Biochemist: The target is an O-methyltransferase from Paenibacillus, possibly just one domain of it.

Target sequence: MEMTESLTKQLNMVFGKLSEELANLSSGIVFVQIRSNVIGKFGIRHDPFETSKTRPFQGTSGLTESQRNDFRRMAIQALGHKVGWTHGEIQFEFAVRQGKLRLSITFESNYNMSNLLPKFDLGGGWGGAGEIEGA

Starting minibinder: MTIIEQLKEEVDIYEILMDIAVRNYDKPPEGDTKTKEDAVKMYESYRKKYIKNSKALLKELAQ

In silico complex, binder last:
């Protein structure tokens, strides 16, 4: 696999991999963790399990193939809104209500404080004016 | 992001969207012809944008 595949192609592969699992879910969050514009960890965060109520099993049929296609389309289109960061996470919250797919997308950009702090070592280790630019 | 990198992403986006439109054409809800017509329209729209971005990318690479 080419490690320089576009993020768009990587996300498409994620949805291909998760397709069968999504067919058994009617809600949840698909997440992708991104470092240096490469998806590393991805998966589905399942709905919380609560033990305190008489709750019917809600594992009805999950997303239809048409809904999975729509989900993938909207997720790919949403990548156009990712701007200005290379490390973080994207969360695609999905739910089917009355046969309609609803999607809400959250972008999280991440930064490391050590990239902002000057590195001091044996006297005179100043680093240039651009030392804090490695986010 | 460089202009070349942006154009490469746009080309990839519309390439994938065209593929999704083909899948929607092949598997419409229960033979609804309007749904197939919509899939064709979406495919043609994405193809137009794919070509536009591909031409822009080639122009930038020729510099």
């Amino acid at each position: 696999m080419e490690m320089t595949e576009s993020l768009t192609k990587q996300l498409n592969m994620v949805f291909g991999k998760l397709s069968e699992e999504l067919a058994n879910l009617s809600s949840g969050i698909v997440f992708v963790q991104i470092r240096s514009n490469v998806i590393g960890k991805f998966g589905i965060r399942h709905d919380p399990f609560e033990t305190s109520k008489t709750r019917p099993f809600q594992g009805t049929s999950g997303l239809t193939e048409s809904q999975r296609n729509d989900f993938r389309r909207m997720a790919i289109q949403a990548l156009g809104h990712k701007v200005g960061w290379t490390h973080g996470e994207i969360q695609f919250e999905f739910a089917v209500r009355q046969g309609k797919l609803r999607l809400s997308i959250t972008f999280e950009s991440n930064y490391n404080m050590s990239n902002l702090l000057p590195k001091f070592d044996l006297g005179g280790g100043w680093g240039g004016a651009g030392e804090i630019e490695g986010a | 992001m460089t202009i070349i990198e942006q154009l490469k992403e746009e080309v990839d986006i519309y390439e994938i969207l065209m593929d999704i439109a083909v899948r929607n054409y092949d598997k419409p809800p229960e033979g609804d012809t309007k749904t197939k017509e919509d899939a064709v329209k979406m495919y043609e729209s994405y193809r137009k944008k794919y070509i536009k971005n591909s031409k822009a990318l080639l122009k930038e690479l020729a510099q």

Structural biologist: All structures and changes in binding here are computed predictions, with nothing measured at the bench.

Biochemist: What happens when the binder's leucine 17 goes to isoleucine?

Structural biologist: Leu17 is in the first helix and has no assignable partner, because the starting design cannot be placed reliably on the target. The variant ranks worse, so the start remains our reference, the design to beat. Its placement is also uncertain, so contacts offer no explanation.

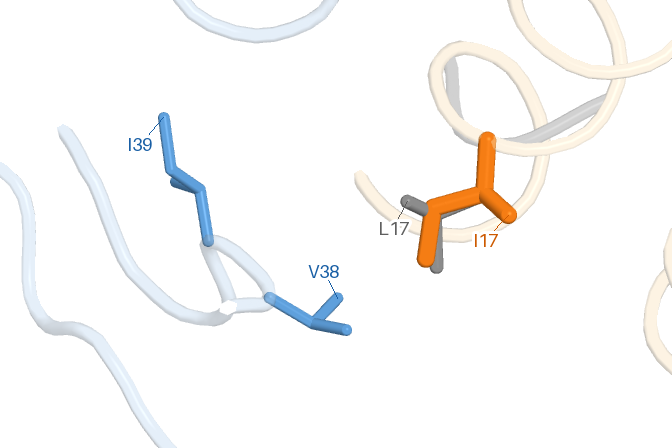
Leucine 17 to isoleucine near target Val38 and Ile39, with the binders superposed, the old side chain gray, the new one orange and target residues blue. Throughout, dashed lines are the polar contacts of just the one model drawn; the text counts only contacts that most of the models share.

Biochemist: And lysine 34 to tyrosine?

Structural biologist: This loop lysine likewise has no known partner. The variant ranks about level and is set aside. Trading a charge for an aromatic ring leaves the binding mode unresolved.

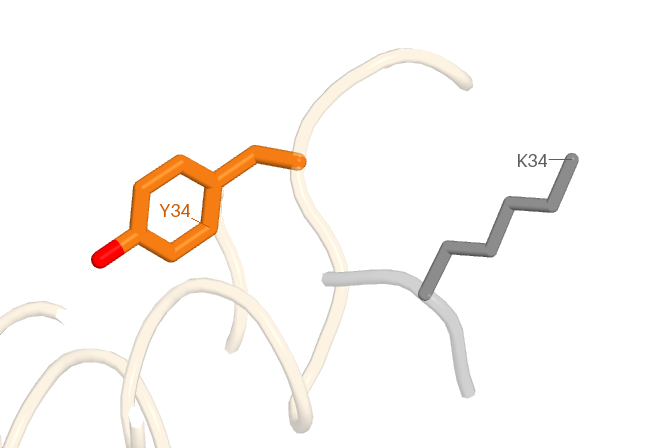
Lysine 34 to tyrosine, superposed, with no target residue near enough to draw.

Biochemist: What about glutamate 9 to aspartate?

Structural biologist: Glu9 is in the first helix, its contacts also undefined. The predicted change is negligible, and glutamate stays. The shorter acid yields no dependable placement either, so we learn little about this position.

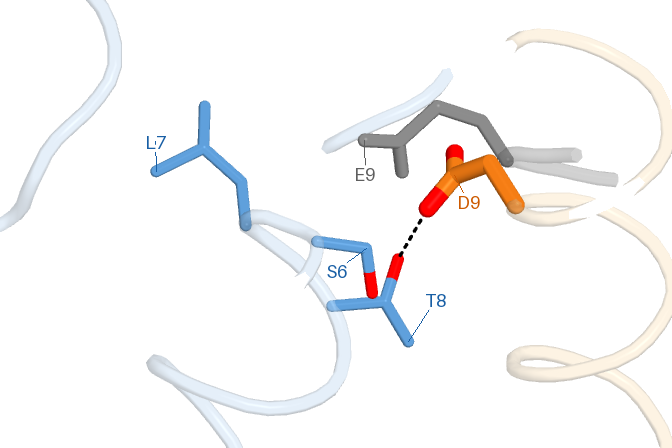
Glutamate 9 to aspartate, with target Ser6, Leu7 and Thr8.

Biochemist: How does isoleucine 16 to valine fare?

Structural biologist: Ile16, on the same helix, has no established contacts. The variant is predicted to bind better and becomes the reference. The binder now takes a definite position, with Val16 against the target's Thr8, Asn12 and Ile76. Valine is one carbon smaller, which may let the helix settle where isoleucine would crowd it.

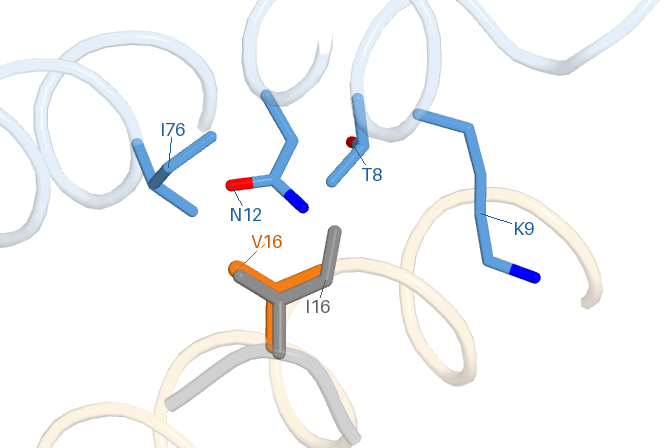
Isoleucine 16 to valine, with target Thr8, Lys9, Asn12 and Ile76.

Biochemist: Take isoleucine 13 to glutamine.

Structural biologist: Ile13 lies a helical turn from Val16 and rests on the target's Thr8. This variant scores far below the reference and is dropped. The model can no longer place the binder with confidence. A polar amide is probably a poor substitute for a branched hydrocarbon here, since burying it costs hydrogen bonds to water.

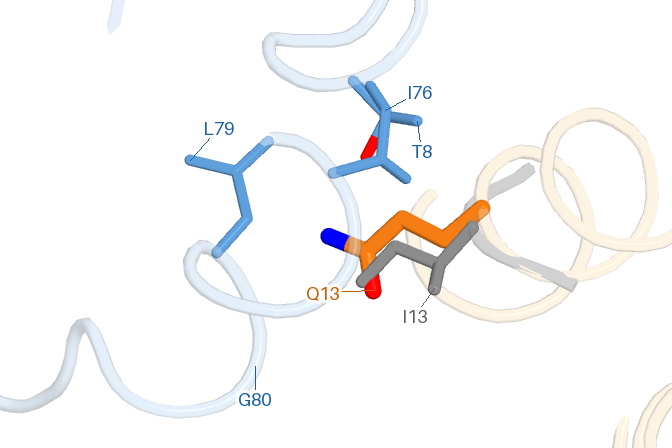
Isoleucine 13 to glutamine, superposed, with target Thr8, Ile76, Leu79 and Gly80.

Biochemist: And glutamate 9 to leucine?

Structural biologist: In the reference, Glu9 hydrogen bonds to the target's Thr8, both side chain and backbone. The edit is predicted to destabilize the complex greatly, and we keep glutamate. The binding mode becomes uncertain. Leucine's side chain cannot make hydrogen bonds, so this end of the helix likely loses an anchor.

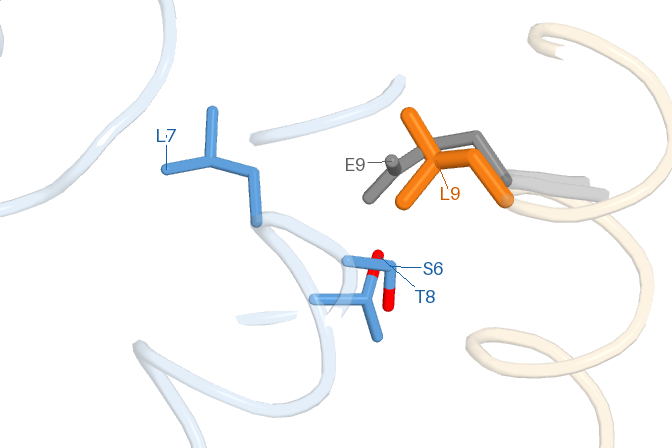
Glutamate 9 to leucine, superposed, with target Ser6, Leu7 and Thr8.

Biochemist: What does isoleucine 20 to valine do?

Structural biologist: Ile20, further along the first helix, leans on the target's Arg72 and Arg73. Valine ranks worse and is not kept. The placement again turns unreliable. Arginine has a hydrocarbon stem that nonpolar residues can lie against, and valine may be too short to reach it well.

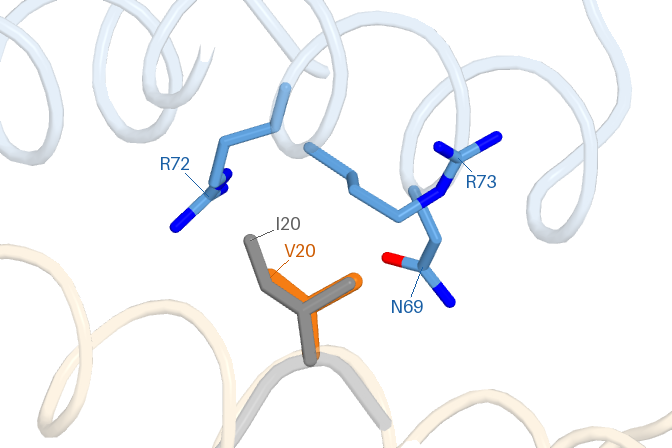
Isoleucine 20 to valine, with target Asn69, Arg72 and Arg73.

Biochemist: How about leucine 17 to alanine?

Structural biologist: Leu17 now nestles against the target's Arg73, Ile76 and Gln77. With alanine, the binder is predicted to bind far worse, so leucine stays. No trustworthy arrangement emerges. A lone methyl group presumably leaves much of that patch of target helix uncovered.

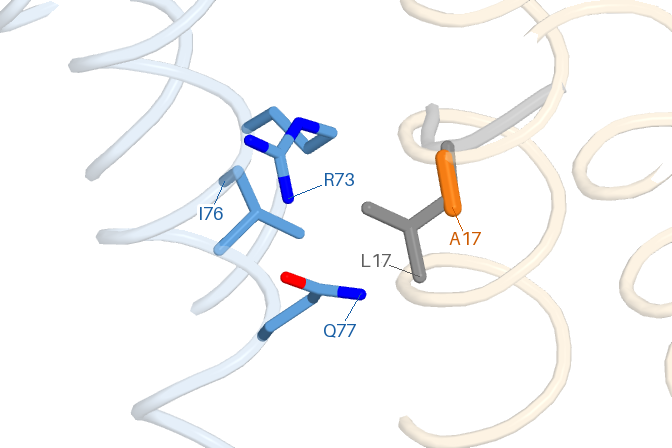
Leucine 17 to alanine, superposed, with target Arg73, Ile76 and Gln77.

Biochemist: And asparagine 24 to glutamate?

Structural biologist: Asn24, late in the first helix, hydrogen bonds to the target's Asn69. The variant scores far above the reference and replaces it. Glu24 keeps that bond, lies against Asn69 and forms a salt bridge with the target's Arg73. Elsewhere, binder Pro29 meets target Glu65, while binder Glu15 loses its salt bridge to target Lys9 and binder Arg23 leaves Asn69. The likely benefit is a longer, negative side chain that reaches the arginine without giving up its original partner.

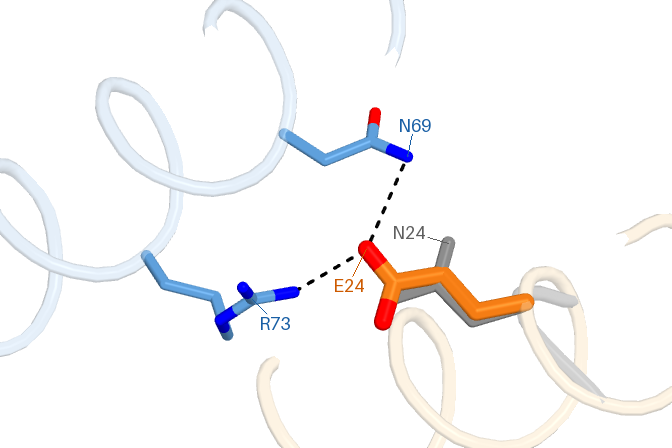
Asparagine 24 to glutamate, superposed, with target Asn69 and Arg73.

Biochemist: What of isoleucine 13 to valine?

Structural biologist: In this reference, Ile13 touches the target's Thr8, Ile76 and Leu79. The variant ranks far worse and is discarded. Val13 retains Thr8 and Ile76 but misses Leu79, and the return of the salt bridge from binder Glu15 to target Lys9 does not compensate. Position 13 seems to need reach as well as nonpolar character.

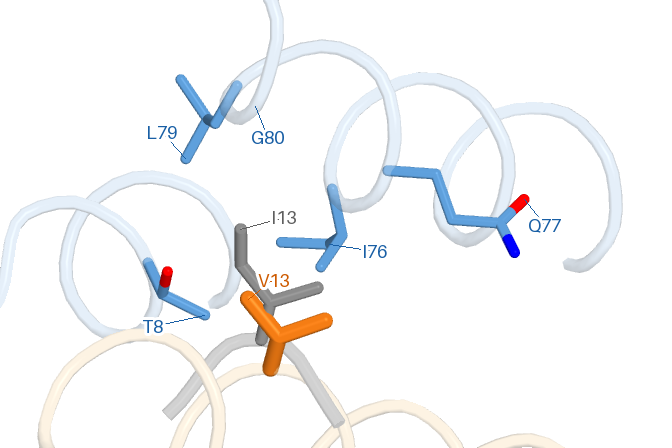
Isoleucine 13 to valine, with target Thr8, Ile76, Gln77, Leu79 and Gly80.

Biochemist: What does glutamate 9 to leucine do with Glu24 present?

Structural biologist: Glu9 still hydrogen bonds to the side chain and backbone of target Thr8. The variant scores far below the reference, which stands. Leu9 ends up against different target residues, Ala78, His81 and Phe107, while binder Asp12 loses its hydrogen bond to target Ser6 and its contact with Ser6 and Thr8. The new nonpolar contacts apparently cannot replace that polar network.

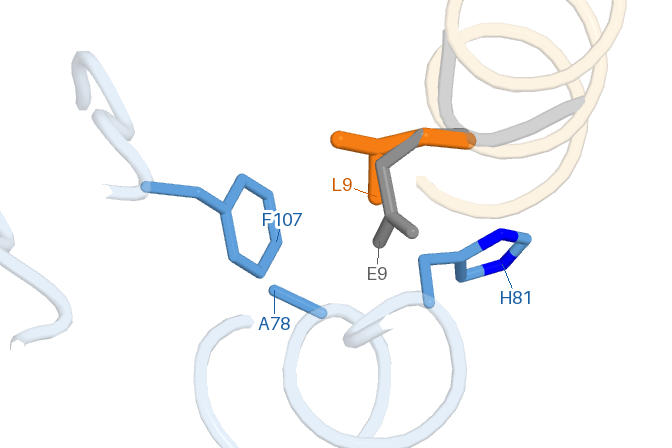
Glutamate 9 to leucine, superposed, with target Ala78, His81 and Phe107.

Biochemist: And isoleucine 20 to leucine?

Structural biologist: Ile20 sits against the target's Arg72 and Arg73. This edit is predicted to stabilize the complex, giving a new reference. Leu20 touches only Arg72. Binder Asp32 gains a hydrogen bond to target Ser66, while Glu24 loses its bond to Asn69. Those exchanges do not clearly explain the gain. Leucine keeps the bulk that valine lacks and favors helices more than isoleucine does, which may help.

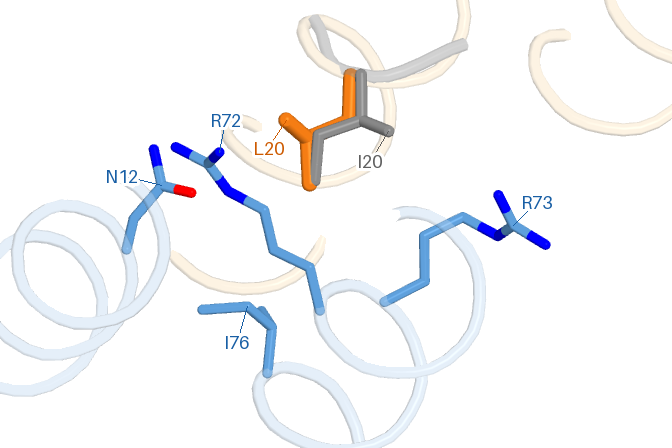
Isoleucine 20 to leucine, with target Asn12, Arg72, Arg73 and Ile76.

Biochemist: What about glutamate 30 to lysine?

Structural biologist: Glu30, in the binder's loop, hydrogen bonds through its backbone to the target's Glu65. The variant ranks about the same and is not adopted. Lys30 makes the same bond, which probably explains why reversing the side chain's charge matters so little.

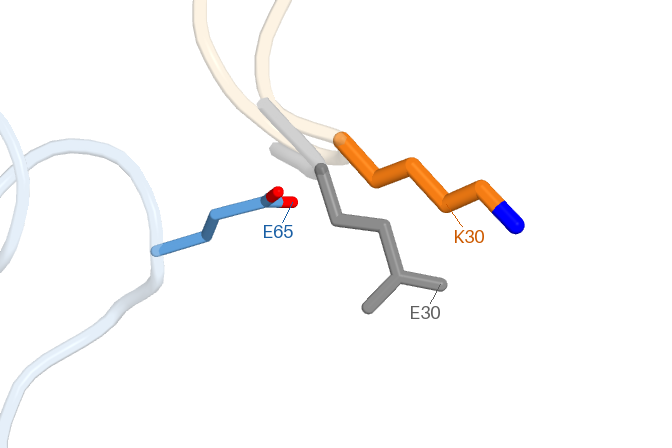
Glutamate 30 to lysine, with target Glu65.

Biochemist: How does isoleucine 13 to valine fare alongside Leu20?

Structural biologist: Ile13 still contacts the target's Thr8, Ile76 and Leu79. The variant is predicted to bind worse, so isoleucine remains. Val13 again falls short of Leu79, and binder Val16 loses target Ile76, although Glu9 gains a hydrogen bond to the backbone of target Leu7. Shortening this residue seems to loosen the neighboring packing too.

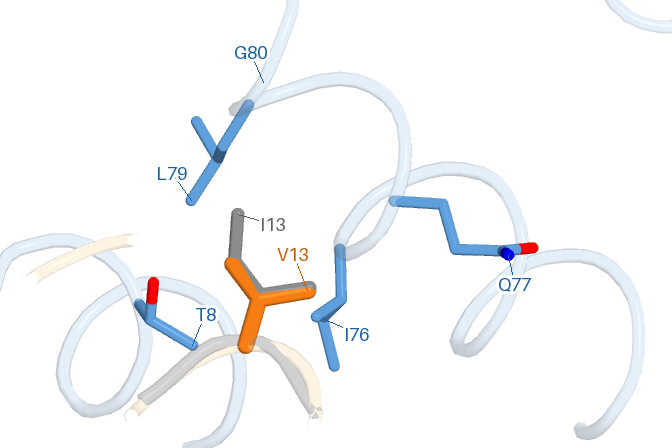
Isoleucine 13 to valine, with target Thr8, Ile76, Gln77, Leu79 and Gly80.

Biochemist: And valine 22 to methionine?

Structural biologist: Val22 is in the first helix but has no persistent contact with the target. The variant scores level with the reference, which we keep. Methionine finds no lasting partner either, so its extra length probably goes unused at the interface.

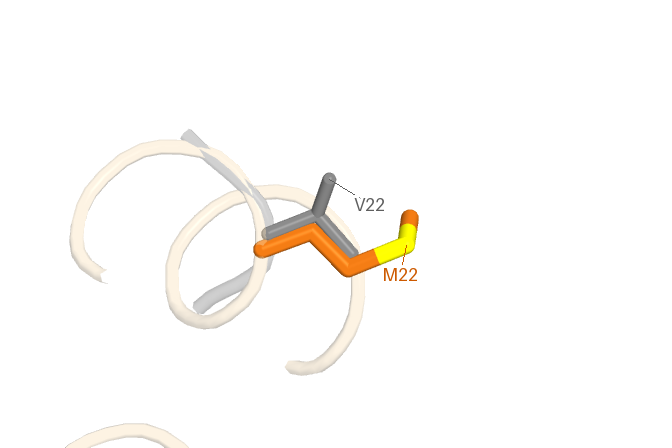
Valine 22 to methionine, with no target residue near enough to draw.

Biochemist: Take leucine 17 to threonine.

Structural biologist: Leu17 covers the target's Arg73, Ile76 and Gln77. The edit is predicted to destabilize the complex substantially and is not carried forward. Thr17 reaches only Arg73, and binder Tyr46 trades its contact with Arg73 for a hydrogen bond to Gln77. As with alanine, lost nonpolar bulk is the likely cause. Isoleucine's poorer result hints that shape matters too, though it comes from a design with no clear placement.

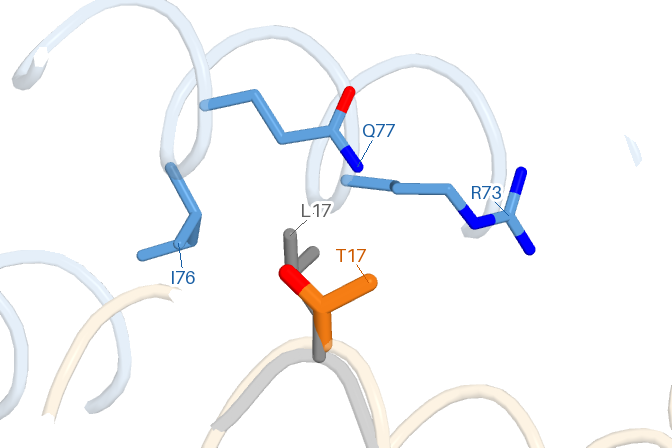
Leucine 17 to threonine, with target Arg73, Ile76 and Gln77.

Biochemist: What happens with glutamate 37 to aspartate?

Structural biologist: Glu37, in the second helix, does not consistently touch the target. Predicted binding is essentially unchanged, and glutamate stays. Asp37 has no regular partner either, so the interface seems indifferent to this acid's length.

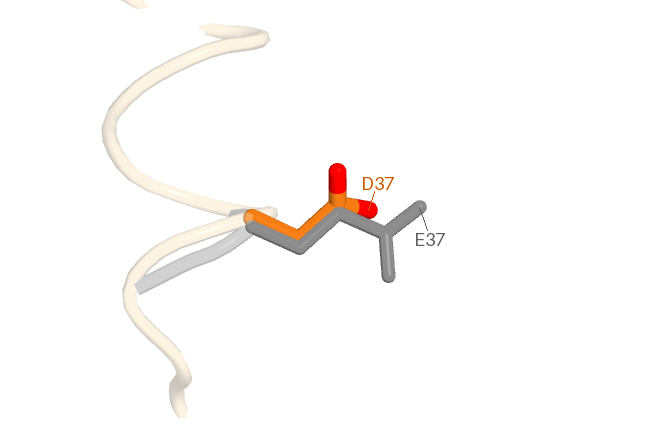
Glutamate 37 to aspartate, with no target residue near enough to draw.

Biochemist: And glutamate 30 to aspartate?

Structural biologist: Glu30 has its backbone hydrogen bond to the target's Glu65. The variant ranks about even, leaving the reference in place. Asp30 preserves the bond and brings its negative charge close to Glu65 without evident penalty. As with lysine, the backbone appears to be what counts.

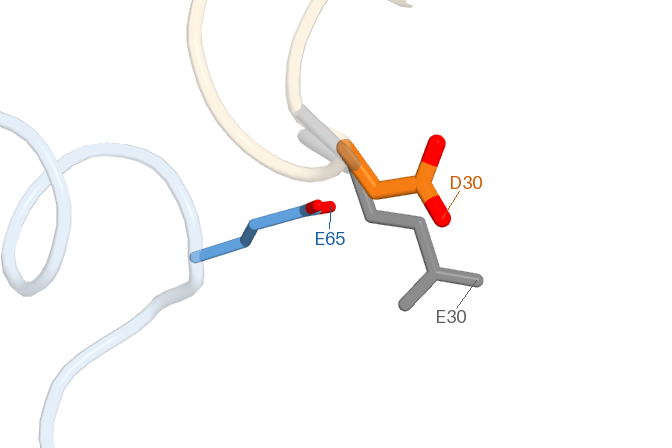
Glutamate 30 to aspartate, with target Glu65.

Biochemist: Which design comes out best overall?

Structural biologist: The one combining isoleucine 16 to valine, asparagine 24 to glutamate and isoleucine 20 to leucine. It ranks far better than the start, and its interface is predicted with confidence.

Final minibinder: MTIIEQLKEEVDIYEVLMDLAVREYDKPPEGDTKTKEDAVKMYESYRKKYIKNSKALLKELAQ

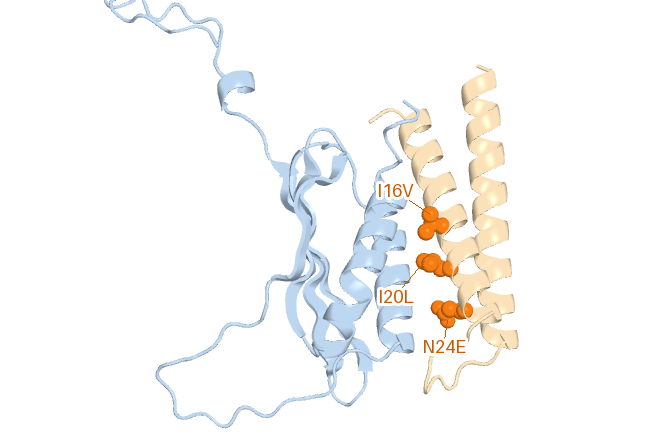
The whole final complex, with the target pale blue, the binder pale orange and side chains that differ from the start as orange spheres.

Biochemist: So what does this target want from a binder?

Structural biologist: The predictions favor a helix with a closely fitted nonpolar face and polar anchors at either end. On that face, they prefer isoleucine at binder position 13, reaching target Leu79, and the smaller valine at 16, against Thr8, Asn12 and Ile76. Leucine suits both 17, across Arg73, Ile76 and Gln77, and 20, against Arg72. At the ends, they favor glutamate at 9, hydrogen bonding to target Thr8 with binder Asp12 engaging Ser6 nearby, and glutamate at 24, paired with Arg73.

The modelled interface also has the binder's loop against target Glu65 and Ser66, binder Lys34 in a salt bridge with Asp70, and binder Met42 and Tyr46 against Arg73, though these variants do not establish how much each contributes. Positions 22, 30 and 37 tolerate the edits tried. The predictions argue against smaller or polar side chains at 13 and 17, shortening position 20, and replacing the hydrogen bonding acid at 9 with a nonpolar residue.